Student: The target is a Rap1a immunity protein domain-containing protein from Commensalibacter, possibly just one domain of it. Its site is a mostly helical surface bordered by loops.

The target sequence is: MKTKIAVLLAGFGFMALSGAQHADAQRVTPLQAGKFLQLCKNEKALKTCDAYISGIADSVAYSKMFAKNQGDINAPAGFCIATNVSGKEMRDKVIAWMDGHSDKLSQPAGAAVFTALHDAYPCNTKKDGKQ

The starting 72-residue minibinder is: GMEEAVRALRELAEIEDEEEAVQIYRAAERDFVQVVIERLGLKGNGSEEDKERIRELIIDRFISVLKRDKDD

Structure prediction before any mutation:
């Protein structure tokens, strides 16, 4: 009868989680594309730039895989990047896109990177449009 | 996780202020999740377990790219 006492002490959510309710991630300020572009042009921040772009590419790849596992086999790919494309090539494409779209640099960096990759690496280009 | 990513940001991107490195990491994570949820159809339909697994995989790779500097 007897073992229920431990449930009272296991109420760590009762004491510890009271403060955690204030940890609202909704206050995260987006990194603007213009600031991200500065990171990509700073030689000491190129790894951060490459990691960010790879993160967007991985986000698309994994979400497509999980969407297919949920039965949405026609989920949009967003972009199609061949496995032999280097991080440097993707960075160069993203920089060129952002340099040509200065009016869009107040958007979040992720949205701008996604659009740049979408434009640079289209899917369904009729890769056999000519043999 | 976040602690490892923040250390990499401070050491590799010269972000000495830990609070600033945390802000950059959280902004990156938010952008990755937003791309997944809003553009590819996981909006509200994916399980919370799937969303968390995707977040962890993406963050692990983000950290890996930050750390590969010694072999690039």
């Amino acid at each position: 009868m007897k073992t229920k006492i431990a449930v009272l002490l296991a109420g760590f959510g009762f004491m510890a989680l009271s403060g955690a309710q204030h940890a609202d991630a909704q206050r995260v300020t987006p990194l603007q594309a213009g600031k991200f572009l500065q990171l990509c042009k700073n030689e000491k921040a190129l790894k951060t730039c490459d990691a960010y772009i790879s993160g967007i590419a991985d986000s698309v790849a994994y979400s497509k895989m999980f969407a297919k596992n949920q039965g949405d086999i026609n989920a949009p790919a967003g972009f199609c990047i061949a496995t032999n494309v280097s991080g440097k090539e993707m960075r160069d494409k993203v920089i060129a896109w952002m340099d040509g779209h200065s009016d869009k640099l107040s958007q979040p960096a992720g949205a701008a990177v996604f659009t740049a990759l979408h434009d640079a690496y289209p899917c369904n280009t009729k890769k056999d449009g000519k043999q | 996780g976040m602690e490892e990513a923040v250390r990499a940001l401070r050491e590799l991107a010269e972000i000495e202020d830990e609070e600033e490195a945390v802000q950059i990491y959280r902004a990156a994570e938010r952008d990755f999740v937003q791309v997944v949820i809003e553009r590819l159809g996981l909006k509200g339909n994916g399980s919370e377990e799937d969303k968390e697994r995707i977040r962890e995989l993406i963050i692990d790779r983000f950290i890996s790219v930050l750390k590969r500097d010694k072999d690039d």

Tutor: Every structure and outcome here is a computed prediction, untested by experiment. Each step mutates the baseline, the best binder so far, and is compared with it.

Student: Take E20P+F62N. Binder E20, in helix 2, grazes target K35, while F62, in helix 3, rests on target A51 and Y52. Stronger binder, weaker binder, or no change?

Tutor: A weaker binder is predicted, with no reliable placement on the target. Proline may disturb the helix and asparagine may forfeit aromatic packing, but their effects cannot be separated.

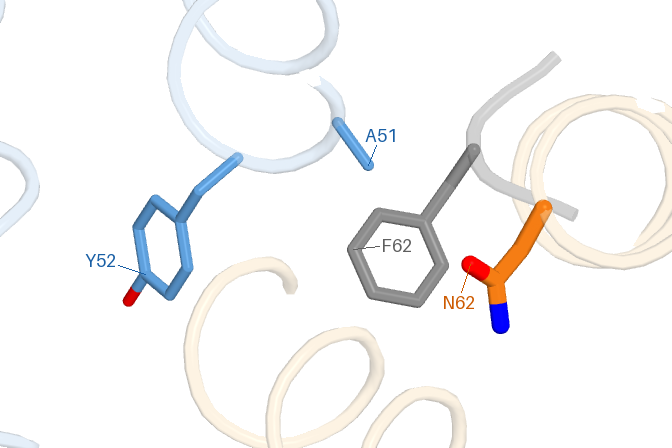
F62N overlaid on the baseline pose near target A51 and Y52, with the old side chain gray, the new one orange and target residues blue. Only one of the repeated predictions is pictured each time, with dashes for its possible hydrogen bonds; some don't hold up in repeat predictions, and the text doesn't count them.

Student: What does L66A do to the interaction? This helix 3 leucine touches target T48 and A51.

Tutor: It is predicted to loosen it, leaving the pose uncertain. Alanine is probably too short to cover that patch.

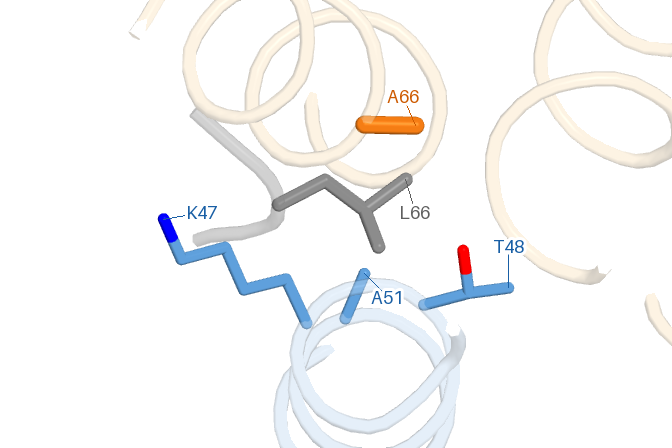
L66A beside target K47, T48 and A51.

Student: What would you expect of F32N? In helix 2, F32 lies against target Y52, G55 and I56, and its backbone hydrogen-bonds to target S59.

Tutor: I would expect weaker binding. No dependable pose emerges, plausibly because a small amide cannot replace a broad nonpolar ring.

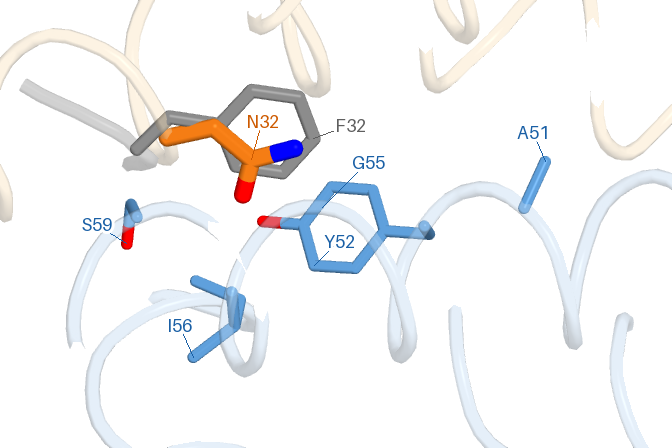
F32N among target Y52, G55, I56 and S59.

Student: A27S changes a helix 2 alanine touching target P30 and L31. Stronger, weaker or unchanged?

Tutor: Far stronger in the prediction, and it becomes the baseline. S27 keeps both contacts and adds hydrogen bonds to target Y52 and the backbone of target L31. Binder I24 also settles against target T48 and Y52. A small hydroxyl seems to reach polar partners here without crowding them.

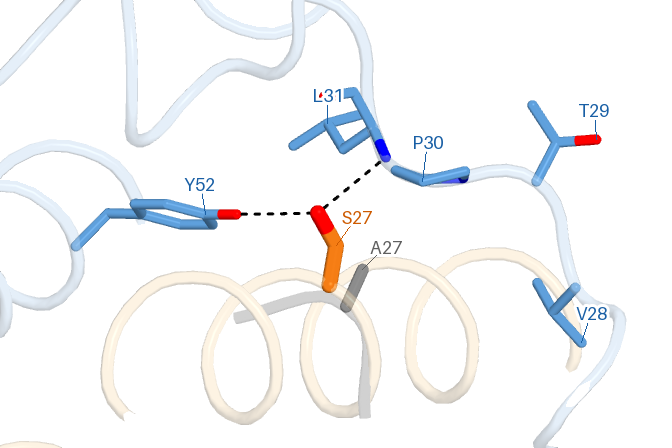
A27S with target P30, L31 and Y52.

Student: How does F32Q affect the interaction? The ring still sits on target Y52, G55 and I56.

Tutor: It greatly loosens the modelled interaction, and no convincing pose remains. Glutamine is longer than asparagine yet also loses, suggesting that the flat, hydrophobic surface is what matters.

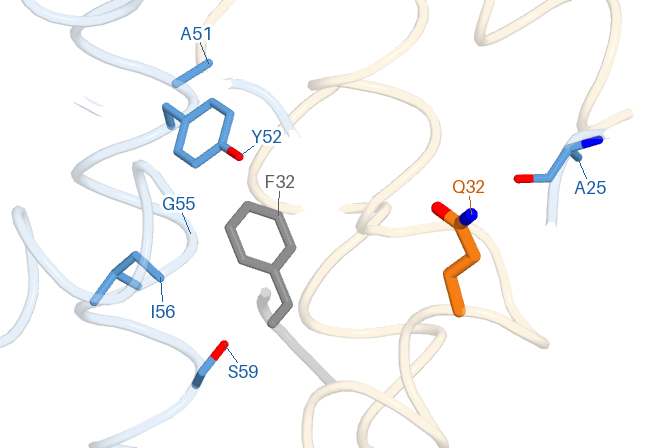
F32Q overlaid on the baseline pose near target Y52, G55 and I56.

Student: What might L66Q do to binding? The leucine now contacts target K47 and A51.

Tutor: It is expected to weaken it sharply. Q66 finds no lasting partner, and although binder D69 picks up target K47, binder I24 loses target T48 and Y52. A polar amide probably makes a poor substitute for leucine's hydrocarbon tip.

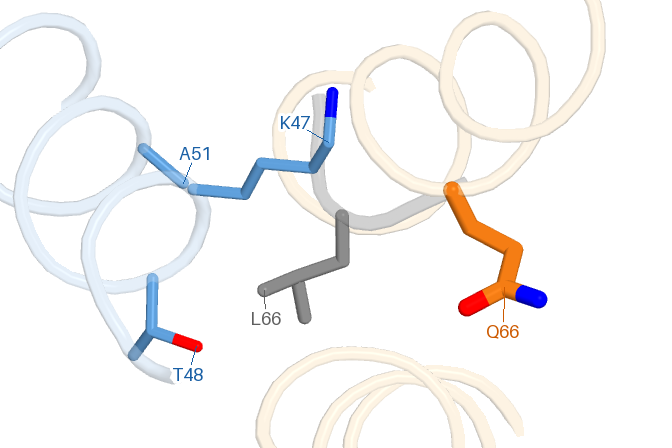
L66Q near target K47, T48 and A51.

Student: Where would you sort I58A: stronger, weaker or unchanged? This helix 3 isoleucine meets target G55, D58, S59 and Y62.

Tutor: Predicted far stronger, so it is carried forward. A58 touches only target G55, but binder V35 shifts onto target I56 and G110, and the binder's F32 backbone regains its bond to target S59. Less bulk may let the helices seat better, even though some contacts disappear.

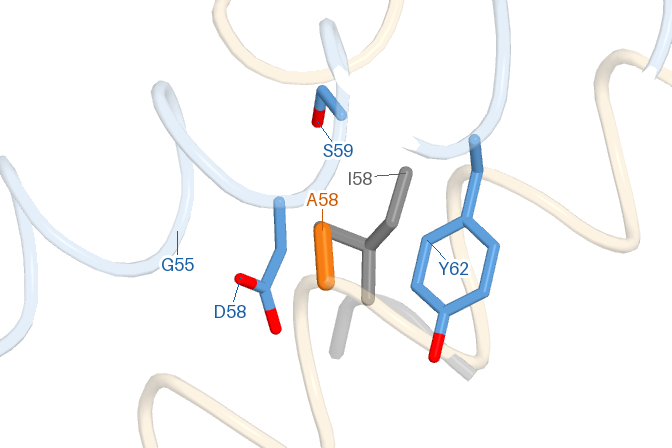
I58A facing target G55, D58, S59 and Y62.

Student: Say what L12Q does to the interaction. In helix 1, L12 hydrogen-bonds through its backbone to target K47.

Tutor: Nothing notable is predicted, and the baseline stays. The bond persists, presumably because it needs no particular side chain. A new salt bridge between binder K43 and target D72 brings no evident benefit.

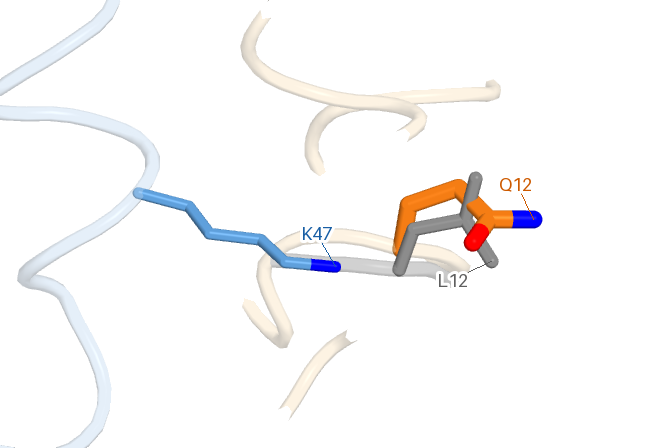
L12Q next to target K47.

Student: What do you expect from V65W, at a helix 3 valine resting on target D50 and A51?

Tutor: Weaker binding, by the prediction. W65 touches target A51 and S54, while binder R61 loses target S54 and binder A58 moves from target G55 to S59. The large ring may nudge helix 3 out of position.

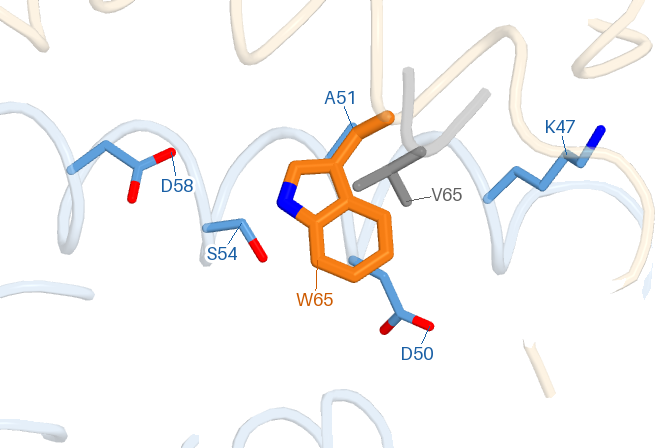
V65W with target D50, A51 and S54.

Student: D69Q alters a loop residue that only brushes target K47. Stronger, weaker or no change?

Tutor: No real change is computed, so it is not kept. Q69 is just as peripheral, which suggests the negative charge contributes little.

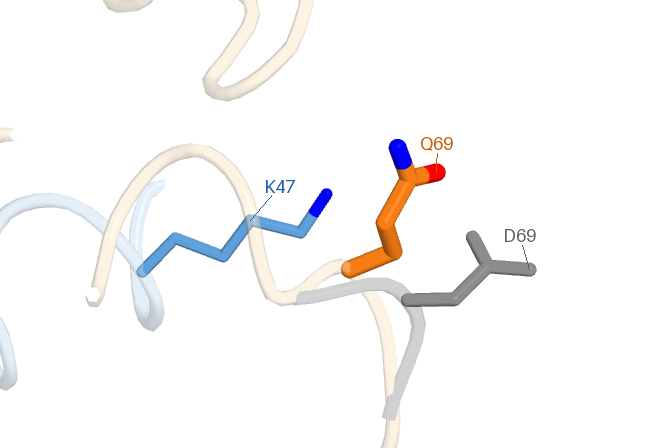
D69Q beside target K47.

Student: What happens to the interaction with L66P, replacing the leucine against target K47 and A51?

Tutor: It loosens greatly in the prediction, with no trustworthy pose. Proline likely sacrifices leucine's packing and, lacking a backbone amide hydrogen, may also disrupt the helix.

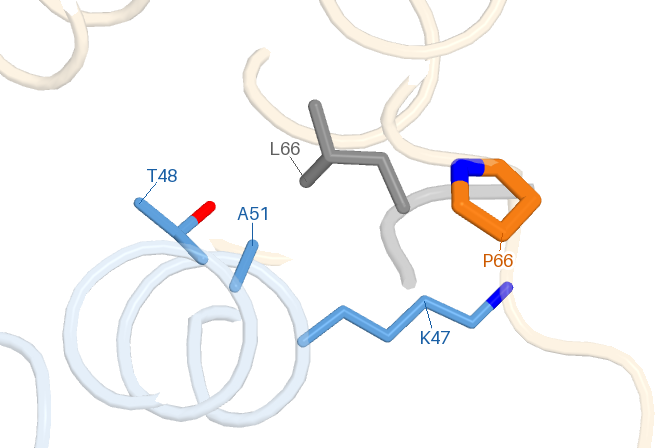
L66P overlaid on the baseline pose by target K47, T48 and A51.

Student: And your expectation for A58Q? The alanine touches target G55.

Tutor: Much weaker predicted binding. Q58 hydrogen-bonds to target S59 and leans on target Y62, but binder I24, S27 and R39 each lose a contact. As with isoleucine, a larger side chain seems to compromise the wider fit, and a new hydrogen bond does not compensate.

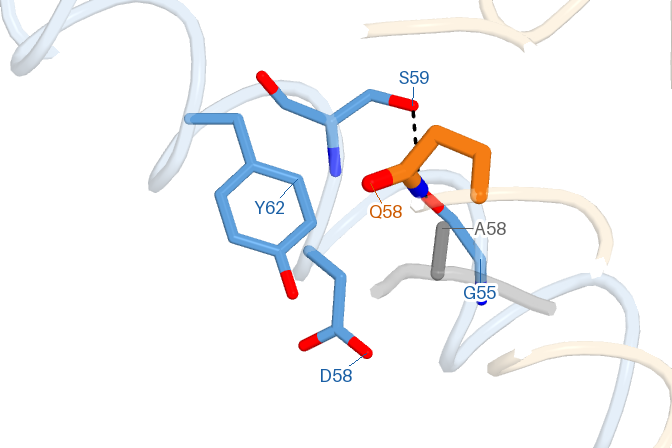
A58Q among target G55, D58, S59 and Y62.

Student: In helix 2, R39 lies on target A111 and F114 and hydrogen-bonds to target T115. Is R39H stronger, weaker or unchanged?

Tutor: About unchanged, as modelled, so arginine stays. H39 retains only target F114, hinting that the other contacts are dispensable.

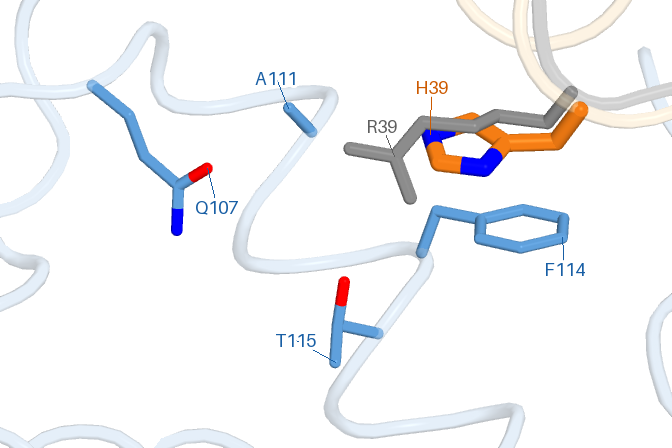
R39H near target A111, F114 and T115.

Student: What does I24M do to the interaction? This helix 2 isoleucine nestles against target L39, T48 and Y52.

Tutor: It loosens the predicted interaction. M24 keeps target T48 but trades the others for target L31, while binder S27 loses its hold on that leucine. Branched isoleucine may fit this spot better than long, flexible methionine.

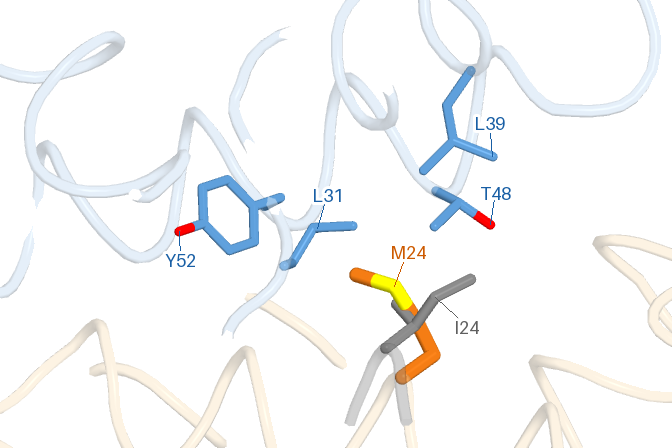
I24M with target L31, L39, T48 and Y52.

Student: Would you expect F32Y to affect binding? F32 now touches target G55 and I56, with its backbone bonded to target S59.

Tutor: Probably not; the prediction is about level, and F32 stays. Y32 preserves those contacts, touches target Y52 and hydrogen-bonds to the backbone of target A51 and Y52, though binder S27 and V35 each lose a contact. Given the asparagine and glutamine results, the ring looks like the important feature.

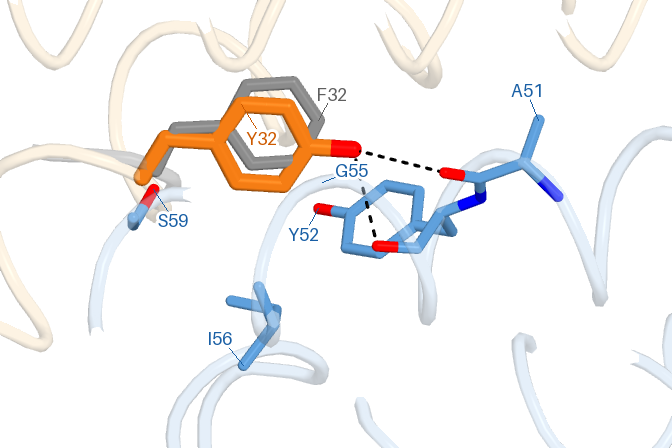
F32Y among target A51, Y52, G55, I56 and S59.

Student: Sort E14G+V36P as stronger, weaker or unchanged. Binder E14, in a loop, skims target K44, and V36, in helix 2, meets target S59 and S63.

Tutor: Predicted stronger, and both mutations join the baseline. Their own contacts stay the same, but binder A13 and I15 now engage target T48, and binder A58 reaches target S59. Glycine might relax the loop, or proline reshape the helix; neither can be credited alone.

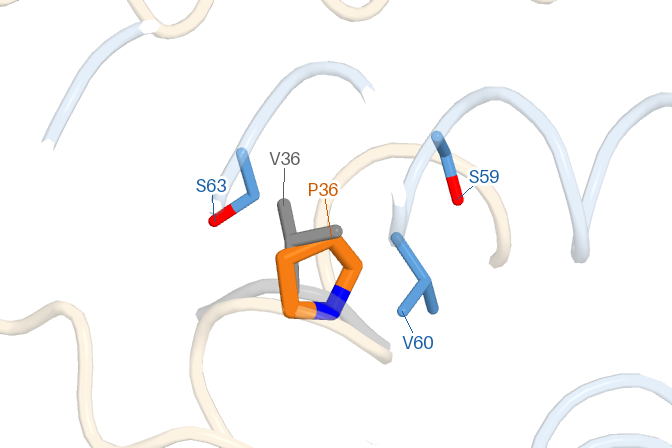
V36P beside target S59, V60 and S63.

Student: How does the interaction respond to I24N+L66F? Binder I24 contacts target L39, T48 and Y52, and binder L66 contacts target A51.

Tutor: It is predicted to loosen drastically, with no settled pose. Asparagine may give up hydrophobic packing and phenylalanine may fit poorly, but either could be responsible.

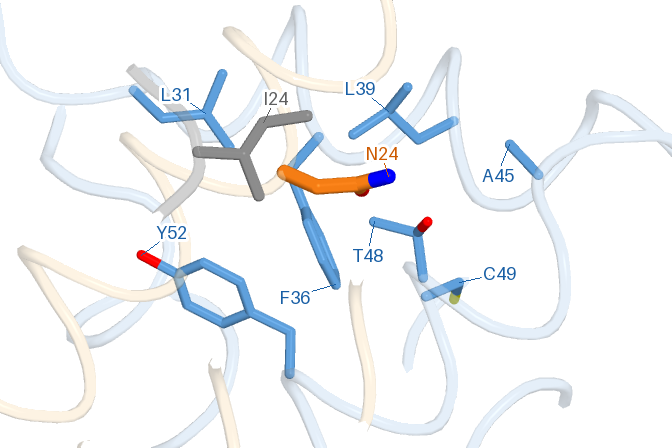
I24N overlaid on the baseline pose near target L39, T48 and Y52.

Student: What, if anything, should R53Q do to binding? This helix 3 arginine lies along target F66.

Tutor: Probably nothing, according to the prediction, and the baseline stands. Q53 still meets that ring, so the contact seems not to require a charge.

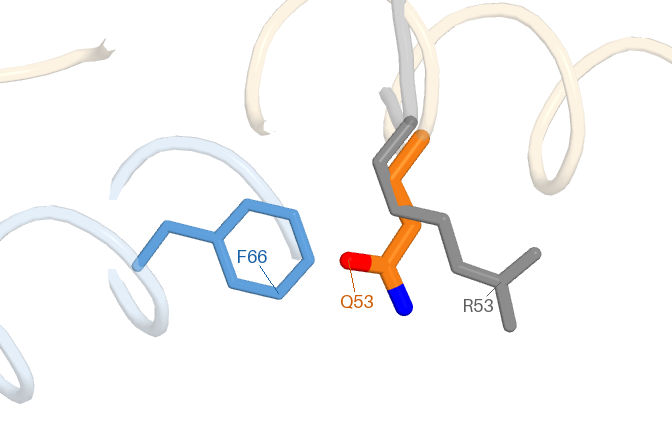
R53Q against target F66.

Student: G46L replaces a loop glycine in faint contact with target Q70. Stronger, weaker or no change?

Tutor: A stronger binder is predicted, and the mutation is kept. L46 covers target F66 and A67, and binder L42 also reaches that alanine. Burying more nonpolar surface is the likely gain, despite the loss of one hydrogen bond between binder S27 and target Y52.

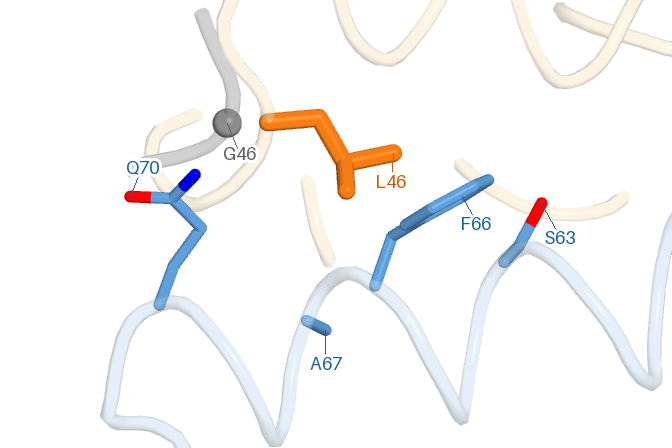
G46L with target S63, F66, A67 and Q70.

Student: Which design ranks best overall?

Tutor: The one carrying E14G+A27S+V36P+G46L+I58A. It is predicted to bind far better than the start, with a confidently modelled interface.

Its sequence is: GMEEAVRALRELAGIEDEEEAVQIYRSAERDFVQVPIERLGLKGNLSEEDKERIRELAIDRFISVLKRDKDD

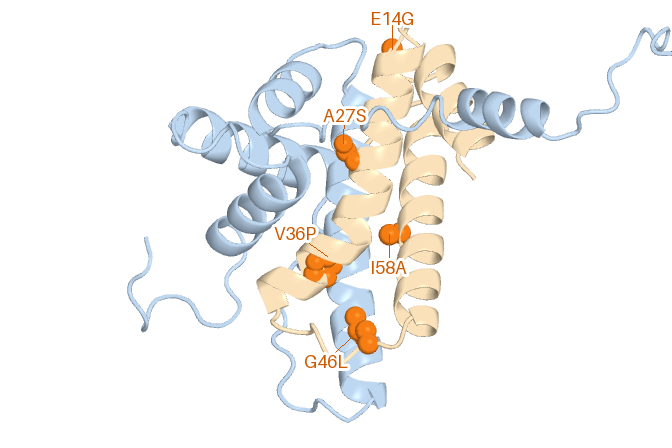
The whole final complex, with the target pale blue, the binder pale orange and side chains that differ from the start as orange spheres.

Student: So what does this target want from a binder?

Tutor: The predictions favor hydrophobic packing with carefully matched sizes. On the binder, that means an aromatic ring at 32 over target G55 and I56, isoleucine at 24 against target L39, T48 and Y52, leucine at 66 on target A51, and leucine at 46 on target F66 and A67. They also favor two small binder residues: serine at 27, bonding to the backbone of target L31, and alanine at 58, where room appears tight.

Binder G14 and P36 are supported only as a pair, and binder F62 looks useful but is never changed alone. Binder positions 12, 39, 53 and 69 tolerate the substitutions tried. The predictions argue against amide side chains at 32, methionine at 24, alanine, glutamine or proline at 66, and extra bulk at 58 or 65, even when it adds contacts.